# Designing an antibody against UPF0235 protein UWK_01622

Target, from Thermodesulfobacteriota: MPYLSNTGDGCLLLRVYVQPRASRNSFAGLHDNAMRLTITAPPVDGKANAAVIQFLASFLNVKKKDLEIKHGLQSRNKSVLIKGLSAEYIRSKVEAVSA

Starting antibody Fv: VH: QVQLQQPGAELVKPGASVKLSCKASGYTFTDAFMNWVKQRPGQGLEWIGNIYLSNGFTNYNEKFKRKATLTVDTSSSTAYMQLSSLTSDDSAVYYCVRLNLGKTHPIYWGQGTLVTVSA VL: DIVMTQAAPSVSVTPGESVSISCRSSKSLLNIEGEILLYWFLQRPGQSPQLLIYRASNLASGVPDRFSGSGSGTAFTLRISRVEAEDVGVYYCLQTLEYPYTFGAGTKLELK

Predicted complex (target, then binder):
Amino acid sequence: MPYLSNTGDGCLLLRVYVQPRASRNSFAGLHDNAMRLTITAPPVDGKANAAVIQFLASFLNVKKKDLEIKHGLQSRNKSVLIKGLSAEYIRSKVEAVSA
Amino acid sequence: QVQLQQPGAELVKPGASVKLSCKASGYTFTDAFMNWVKQRPGQGLEWIGNIYLSNGFTNYNEKFKRKATLTVDTSSSTAYMQLSSLTSDDSAVYYCVRLNLGKTHPIYWGQGTLVTVSA
Amino acid sequence: DIVMTQAAPSVSVTPGESVSISCRSSKSLLNIEGEILLYWFLQRPGQSPQLLIYRASNLASGVPDRFSGSGSGTAFTLRISRVEAEDVGVYYCLQTLEYPYTFGAGTKLELK
Repeated sequence: MPYLSNTGDGCLLLRVYVQPRASRNSFAGLHDNAMRLTITAPPVDGKANAAVIQFLASFLNVKKKDLEIKHGLQSRNKSVLIKGLSAEYIRSKVEAVSA
Repeated sequence: QVQLQQPGAELVKPGASVKLSCKASGYTFTDAFMNWVKQRPGQGLEWIGNIYLSNGFTNYNEKFKRKATLTVDTSSSTAYMQLSSLTSDDSAVYYCVRLNLGKTHPIYWGQGTLVTVSA
Repeated sequence: DIVMTQAAPSVSVTPGESVSISCRSSKSLLNIEGEILLYWFLQRPGQSPQLLIYRASNLASGVPDRFSGSGSGTAFTLRISRVEAEDVGVYYCLQTLEYPYTFGAGTKLELK
């Protein structure tokens, strides 16, 4: 899975490509080996970052404290640390919406 | 500083179960995975599985999936491993090993519990 | 499962000289972030393992700088300069790229 890597301590690092100012928050498939997310929030004052975390928490059914943007706070290309989930579970969620 | 305390030894009979403890002190208990590792006398190391201490999410080595059950009690900062249906093959030292979440990454080992399965 | 191979079960070295210990993996240990998820431990007689090197080449806190790690892809080396009596024990490599995590079988360091 090109969008997901192990950090070596049990956590996963999810590659995300964010398109802000969209009409809806959604998972929109893969983009350059990342999960493409559309986010309605503008890319200012951390609003897009907060919306990414909130969307992923709901999408993956985890608490926000188990997610952290590790890289790309000021970039469309972000890496999100995920605690306490399996790579297989994440793959199944991605495949379910990628038909 | 992270410290992992394990009882030194357990003597158990074949067919019984044993529940090994690993009590953590120091840094935040729930921000890490606790791993369990088996070492038979004079032999190498085998990874059994791990548990995310915040929510109890587990990953098991398939070899141990029917032997070991990992649990956590966050109120006492203690991780547990239960070994079932003990045989002489289960006689070993069992380590808990904390992998710390983050970019700099100290690995902390308990002192190990020697499990002896004897009729 | 990723197989970790330490081909030498033991090495002998004269005190004060250098030794290298090898570890090979059955697939690349490089994750997509460019990190090599390979670790080295020393288990001295009667003790639990101690971390020496993390992510192939980074020296763990409190470990003397005469220890160093190198390698990429599938081949890794632990080098010990000016070997001392306290370095006697069994050296293990570990990969954490994929479950199950797997160790090499170990290489025992002995003094001549």

The target site includes strands and a loop spanning S5 to C11, a helix carrying K65 and D66, and the stretch from K83 to S86. Numbering is sequential along each chain. All structures and binding effects here come from computation, not experiment.

## The target loop around G8 and its neighbours

Q: Light-chain L37 rests against target N6, T7 and G8, while light-chain R55 has no stable contact. How would you describe the impact of L37I and R55Y on binding?

A: Positive, most likely, and this becomes the running best. I37 only grazes those residues, but Y55 hydrogen-bonds to the target T7 backbone, which may outweigh the lost packing.

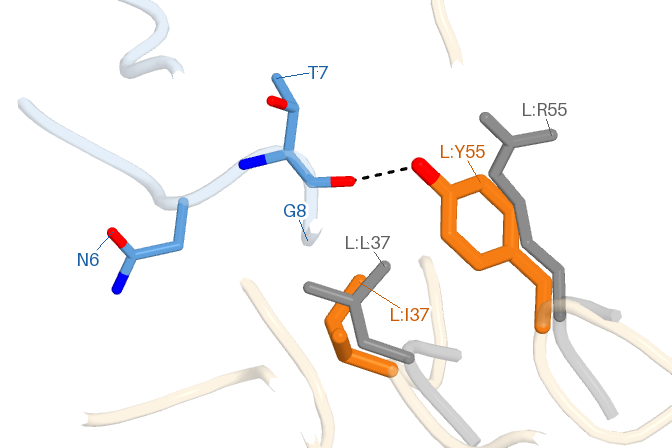
Light-chain L37I and R55Y beside target N6, T7 and G8, with old side chains gray, new ones orange and target residues blue. The close-ups each come from a single predicted structure, whose polar contacts are dashed; the text follows the consensus of the predictions, so the two can differ.

Q: Heavy-chain Y52 hydrogen-bonds to target D66 and lies against K83 and G84. Light-chain I32 contacts target L4, S5 and R15, and light-chain L97's backbone bonds to target N6. Are Y52Q, I32W and L97S worth making?

A: Probably not; binding is predicted to fall sharply. No reliable complex emerges, so lost aromatic packing and crowding by tryptophan are only possibilities.

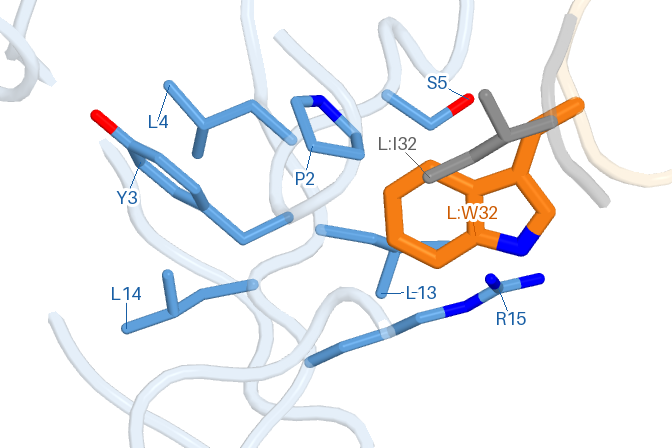
Light-chain I32W near target L4, S5 and R15.

Q: Heavy-chain N55 grazes target G84, light-chain T96 hydrogen-bonds to the target G8 backbone, and light-chain L97 bonds to target N6. Could N55K, T96Q and L97Q tighten the hold?

A: No, a far looser hold is predicted, with the antibody's placement uncertain. Glutamine may be too long for threonine's spot against the loop.

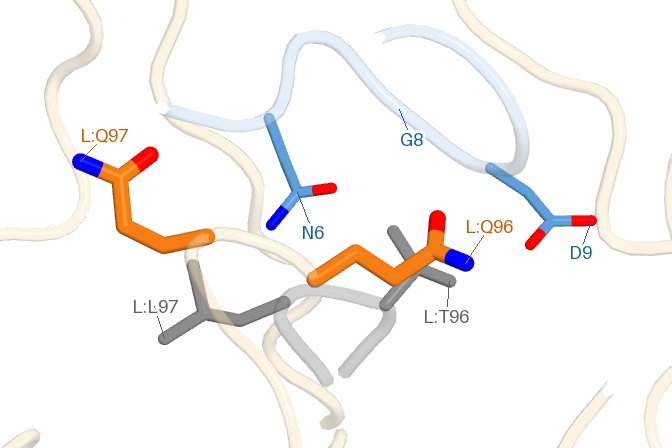
Light-chain T96Q and L97Q near target N6, G8 and D9.

## The heavy chain at target D66 and G84

Q: Heavy-chain Y52 bonds to target D66, heavy-chain F57 covers target G84 to S86, and light-chain T96 bonds to target G8. What do Y52F, F57Y and T96A do to binding strength?

A: Predicted strength decreases greatly. Two hydrogen-bonding hydroxyls disappear, but there is no dependable structure to show whether either loss matters.

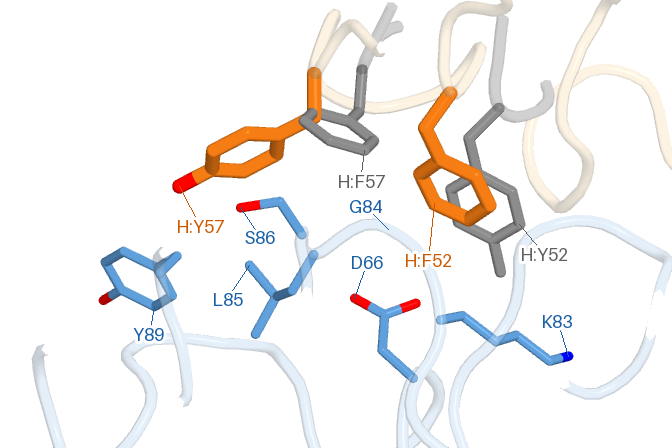
Heavy-chain F57Y and Y52F near target D66 and K83 to S86.

Q: Heavy-chain N55 and N100 and light-chain Y99 brush target G84, D9 and G10, respectively. Would you expect N55Q, N100Y and Y99F to help engagement?

A: No, they are expected to hinder it. Q55 gains a hydrogen bond to target D66, Y100 still brushes target D9, and F99 loses steady contact. These contacts do not explain the decline.

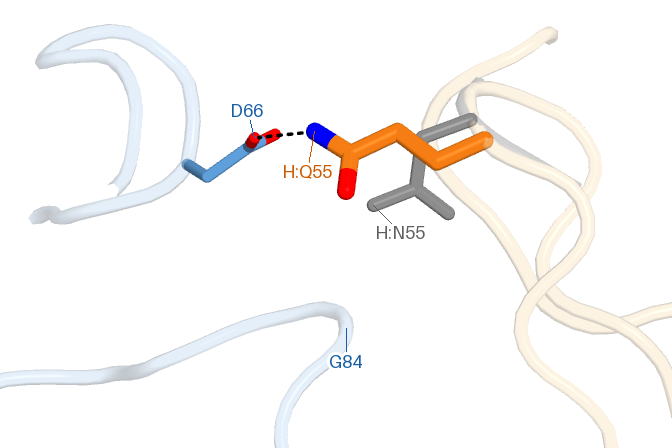
Heavy-chain N55Q near target D66 and G84.

Q: Heavy-chain Y52 and S54 hydrogen-bond to target D66 and K65, respectively, and light-chain Y99 brushes target G10. How would you describe the impact of Y52W, S54D and Y99D?

A: Negligible, most likely, so the running best stands. W52 packs against target C11, K83 and G84 without the hydrogen bond, and D99 has no stable partner. D54 forms a salt bridge with target K65 but sits near the like-charged D66. Gains and costs may cancel.

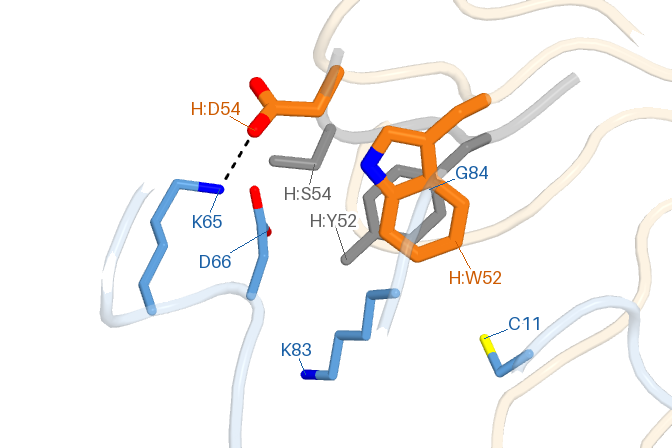
Heavy-chain Y52W and S54D near target C11, K65, D66 and K83.

Q: Heavy-chain Y52 bonds to target D66, heavy-chain L99 rests on target D9, and light-chain Y39 bonds to the target G8 backbone. Are Y52F, L99H and Y39T worth making?

A: Probably, yes. A gain is predicted, and all three carry forward. F52 and H99 preserve the packing, while T39 has no steady contact. Two hydrogen bonds are apparently dispensable, though the improvement itself is unexplained.

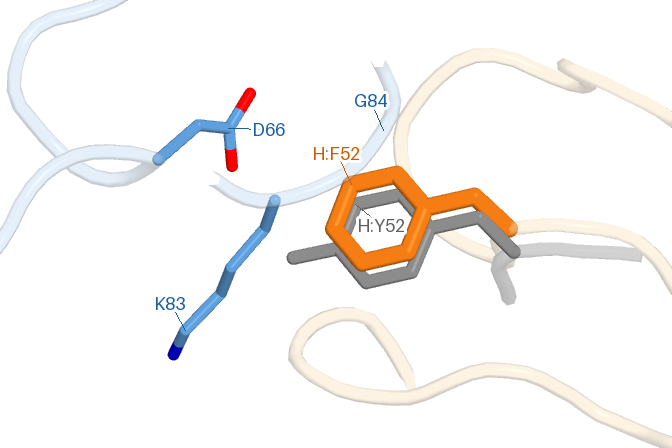
Heavy-chain Y52F near target D66, K83 and G84.

## Target G10 and the helix

Q: Heavy-chain F33 touches target G10 and G84, heavy-chain L101 contacts target G8 and D9, and light-chain Y55 bonds to target T7. Could F33Y, L101F and Y55R tighten the hold?

A: Yes, a tighter hold is predicted, making this the running best. Y33 hydrogen-bonds to the backbones of target G10 and G84, F101 packs against target C11 and K83, and R55 grazes target D9. The antibody shifts, gaining a salt bridge from heavy-chain D31 to target K83 and shedding some light-chain contacts. Tyrosine may help by linking two target segments.

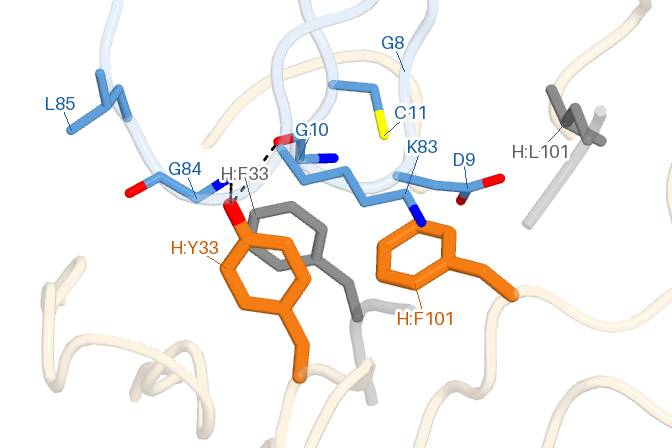
Heavy-chain F33Y and L101F near target G10, C11, K83 and G84.

Q: Heavy-chain Y33 and light-chain Y101 both hydrogen-bond to the target G10 backbone. What do heavy-chain Y33R and light-chain Y101F do to binding strength?

A: Computed strength drops steeply, and no convincing arrangement is found. Removing both hydroxyls plausibly releases the loop.

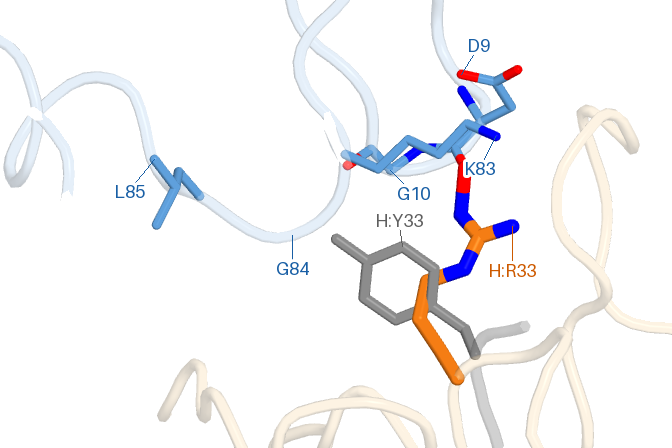
Heavy-chain Y33R near target D9, G10 and G84.

Q: Heavy-chain Y33 links target G10 and G84, while heavy-chain H99 packs against target D9 and light-chain T96 hydrogen-bonds to it. Would you expect Y33F, H99L and T96I to help?

A: No, they are predicted to hinder engagement badly. F33 only packs, L99 just grazes target D9, and I96 keeps only the backbone-to-backbone bond. Heavy-chain S54 and N55 also lose hydrogen bonds, suggesting that a polar network unravels.

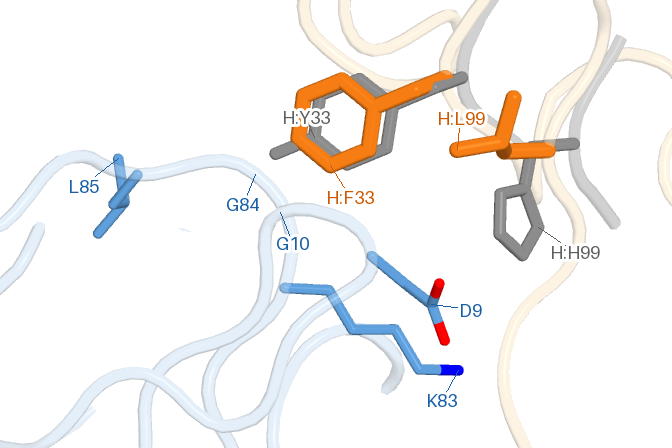
Heavy-chain Y33F and H99L near target D9, G10 and G84.

Q: Heavy-chain S54 hydrogen-bonds to target K63, K65 and D66, and heavy-chain H99 rests on target D9. How would you describe the impact of S54R and H99K?

A: Negligible, most likely, and neither is kept. K99 retains the packing. R54 forms a salt bridge with target D66, perhaps offset by repulsion from neighbouring K65.

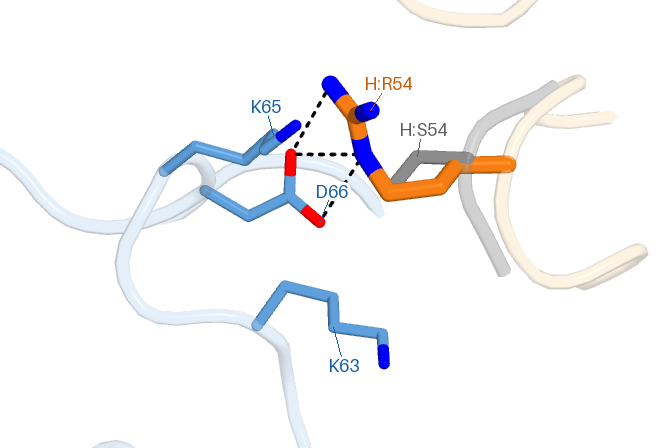
Heavy-chain S54R near target K63, K65 and D66.

Q: Heavy-chain Y33 bonds to target G10 and G84, heavy-chain S54 to the target helix, and light-chain T96 to target D9. Are Y33F, S54Y and T96S worth making?

A: Probably not; a large loss is predicted, with no trustworthy structure. The missing Y33 hydroxyl or extra bulk beside the helix could contribute.

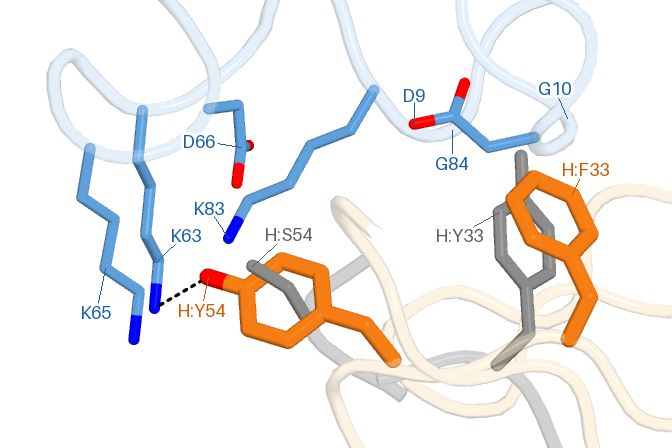
Heavy-chain Y33F and S54Y near target G10, K65, D66 and G84.

## The flanks of the site and target C11

Q: Light-chain R55 and Y99 skim target D9 and G10, respectively, and light-chain L97's backbone bonds to target N6. Could R55Q, L97F and Y99R tighten the hold?

A: No, the modelled hold is far looser and the placement unresolved. The old contacts are faint or made through backbone, so they offer little explanation.

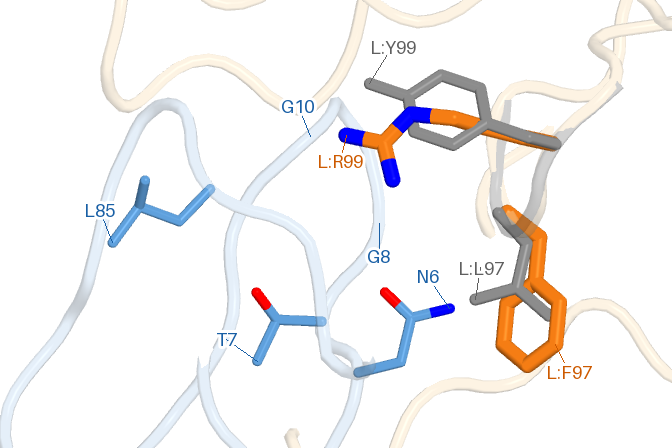
Light-chain Y99R and L97F, laid onto the earlier design's pose, near target N6 and G10.

Q: Heavy-chain T30 skims target K65, heavy-chain S54 bonds to the target helix, and heavy-chain F101 covers target C11 and K83. What do T30D, S54Q and F101E do to binding strength?

A: Predicted strength decreases. D30 has no steady contact, Q54 bonds to target D66, and E101 contacts target D9 instead. Losing the ring's packing, along with heavy-chain D31's salt bridge, may outweigh new light-chain contacts.

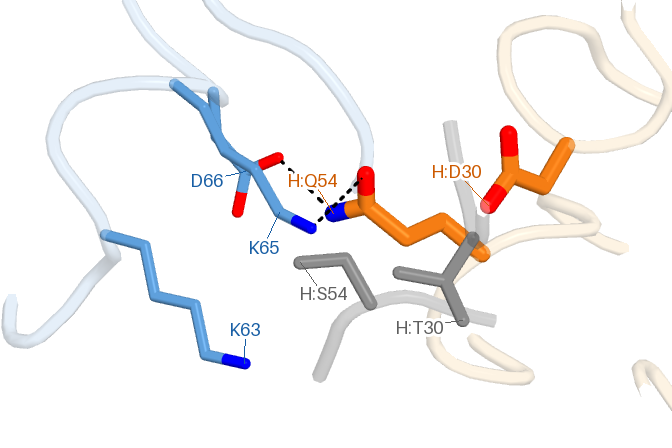
Heavy-chain S54Q and T30D near target K63, K65 and D66.

Q: Heavy-chain F52 and F101 both lie against target K83, and light-chain Y101 bonds to target G10. Would you expect heavy-chain F52A and F101I with light-chain Y101F to help?

A: No, much poorer engagement is expected. The new contacts are uncertain, but removing two rings probably leaves gaps.

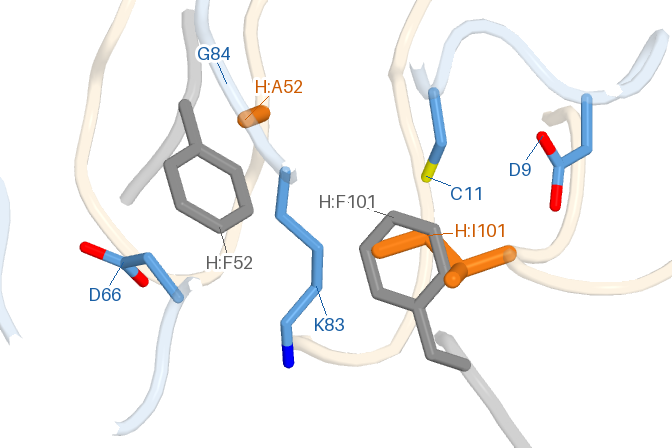
Heavy-chain F101I and F52A near target C11, D66 and K83.

Q: Heavy-chain F101 covers target C11 and K83, light-chain I32 touches target S5, and light-chain E33 hydrogen-bonds to target H71. How would you describe the impact of F101Y, I32L and E33K?

A: Strongly negative, most likely, with no settled complex. The charge reversal may break the bond to target H71, or the added hydroxyl may fit poorly.

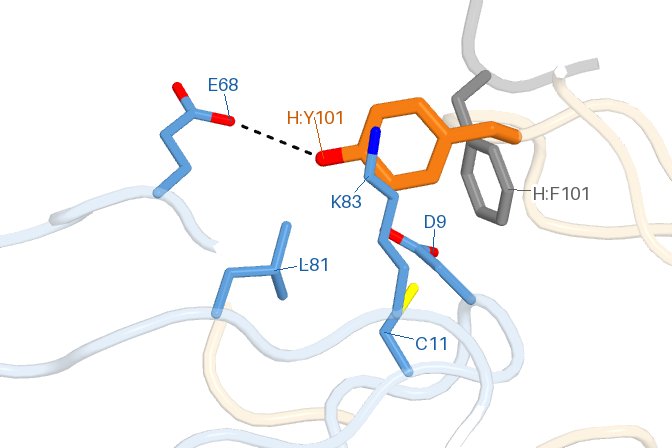
Heavy-chain F101Y near target C11, E68 and K83.

Q: Heavy-chain Y33 bonds to target G10 and G84, heavy-chain S54 to the target helix, and light-chain L97 to target N6. Are Y33F, S54E and L97H worth making?

A: Probably not; predicted binding falls a long way, and the geometry is unreliable. Losing Y33's bridging bonds is again a plausible cause, though not an isolated one.

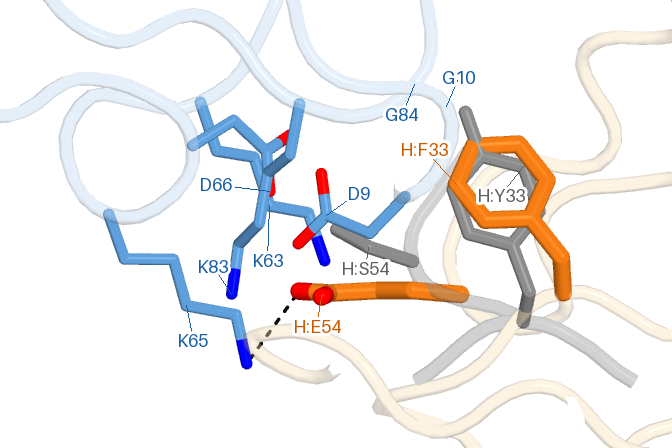
Heavy-chain Y33F and S54E near target G10, K65, D66 and G84.

## The whole interface

The overall best design is: VH: QVQLQQPGAELVKPGASVKLSCKASGYTFTDAYMNWVKQRPGQGLEWIGNIFLSNGFTNYNEKFKRKATLTVDTSSSTAYMQLSSLTSDDSAVYYCVRHNFGKTHPIYWGQGTLVTVSA VL: DIVMTQAAPSVSVTPGESVSISCRSSKSLLNIEGEIILTWFLQRPGQSPQLLIYRASNLASGVPDRFSGSGSGTAFTLRISRVEAEDVGVYYCLQTLEYPYTFGAGTKLELK

It carries heavy-chain F33Y, Y52F, L99H and L101F with light-chain L37I and Y39T, and light-chain R55 is restored. Its interface is confidently modelled, and its predicted binding is far better than the starting design's.

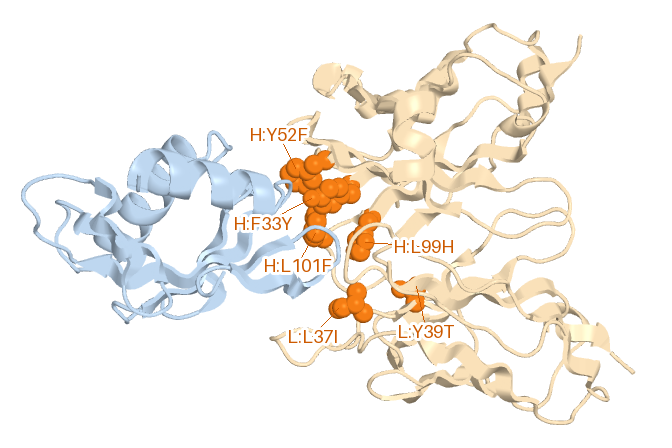
The final complex, with the target pale blue, the binder pale orange and side chains that differ from the start as orange spheres.

Because every design combines changes, preferences at single positions are inferences. The predictions favor hydroxyls facing the target loop: heavy-chain Y33 linking the backbones of target G10 and G84, light-chain Y101 at target G10, and light-chain T96 at target D9. They also favor aromatic rings at heavy-chain 52, 57 and 101, covering target C11 and K83 to S86, with phenylalanine at each in the best design.

At heavy-chain 54, small, neutral serine suits the opposite charges of target K65 and D66, since a charge that attracts one can repel the other. The predictions argue against stripping the loop-facing hydroxyls, removing the rings around target K83, or replacing light-chain T96 or L97, whose substitutions appear only in designs that fare far worse.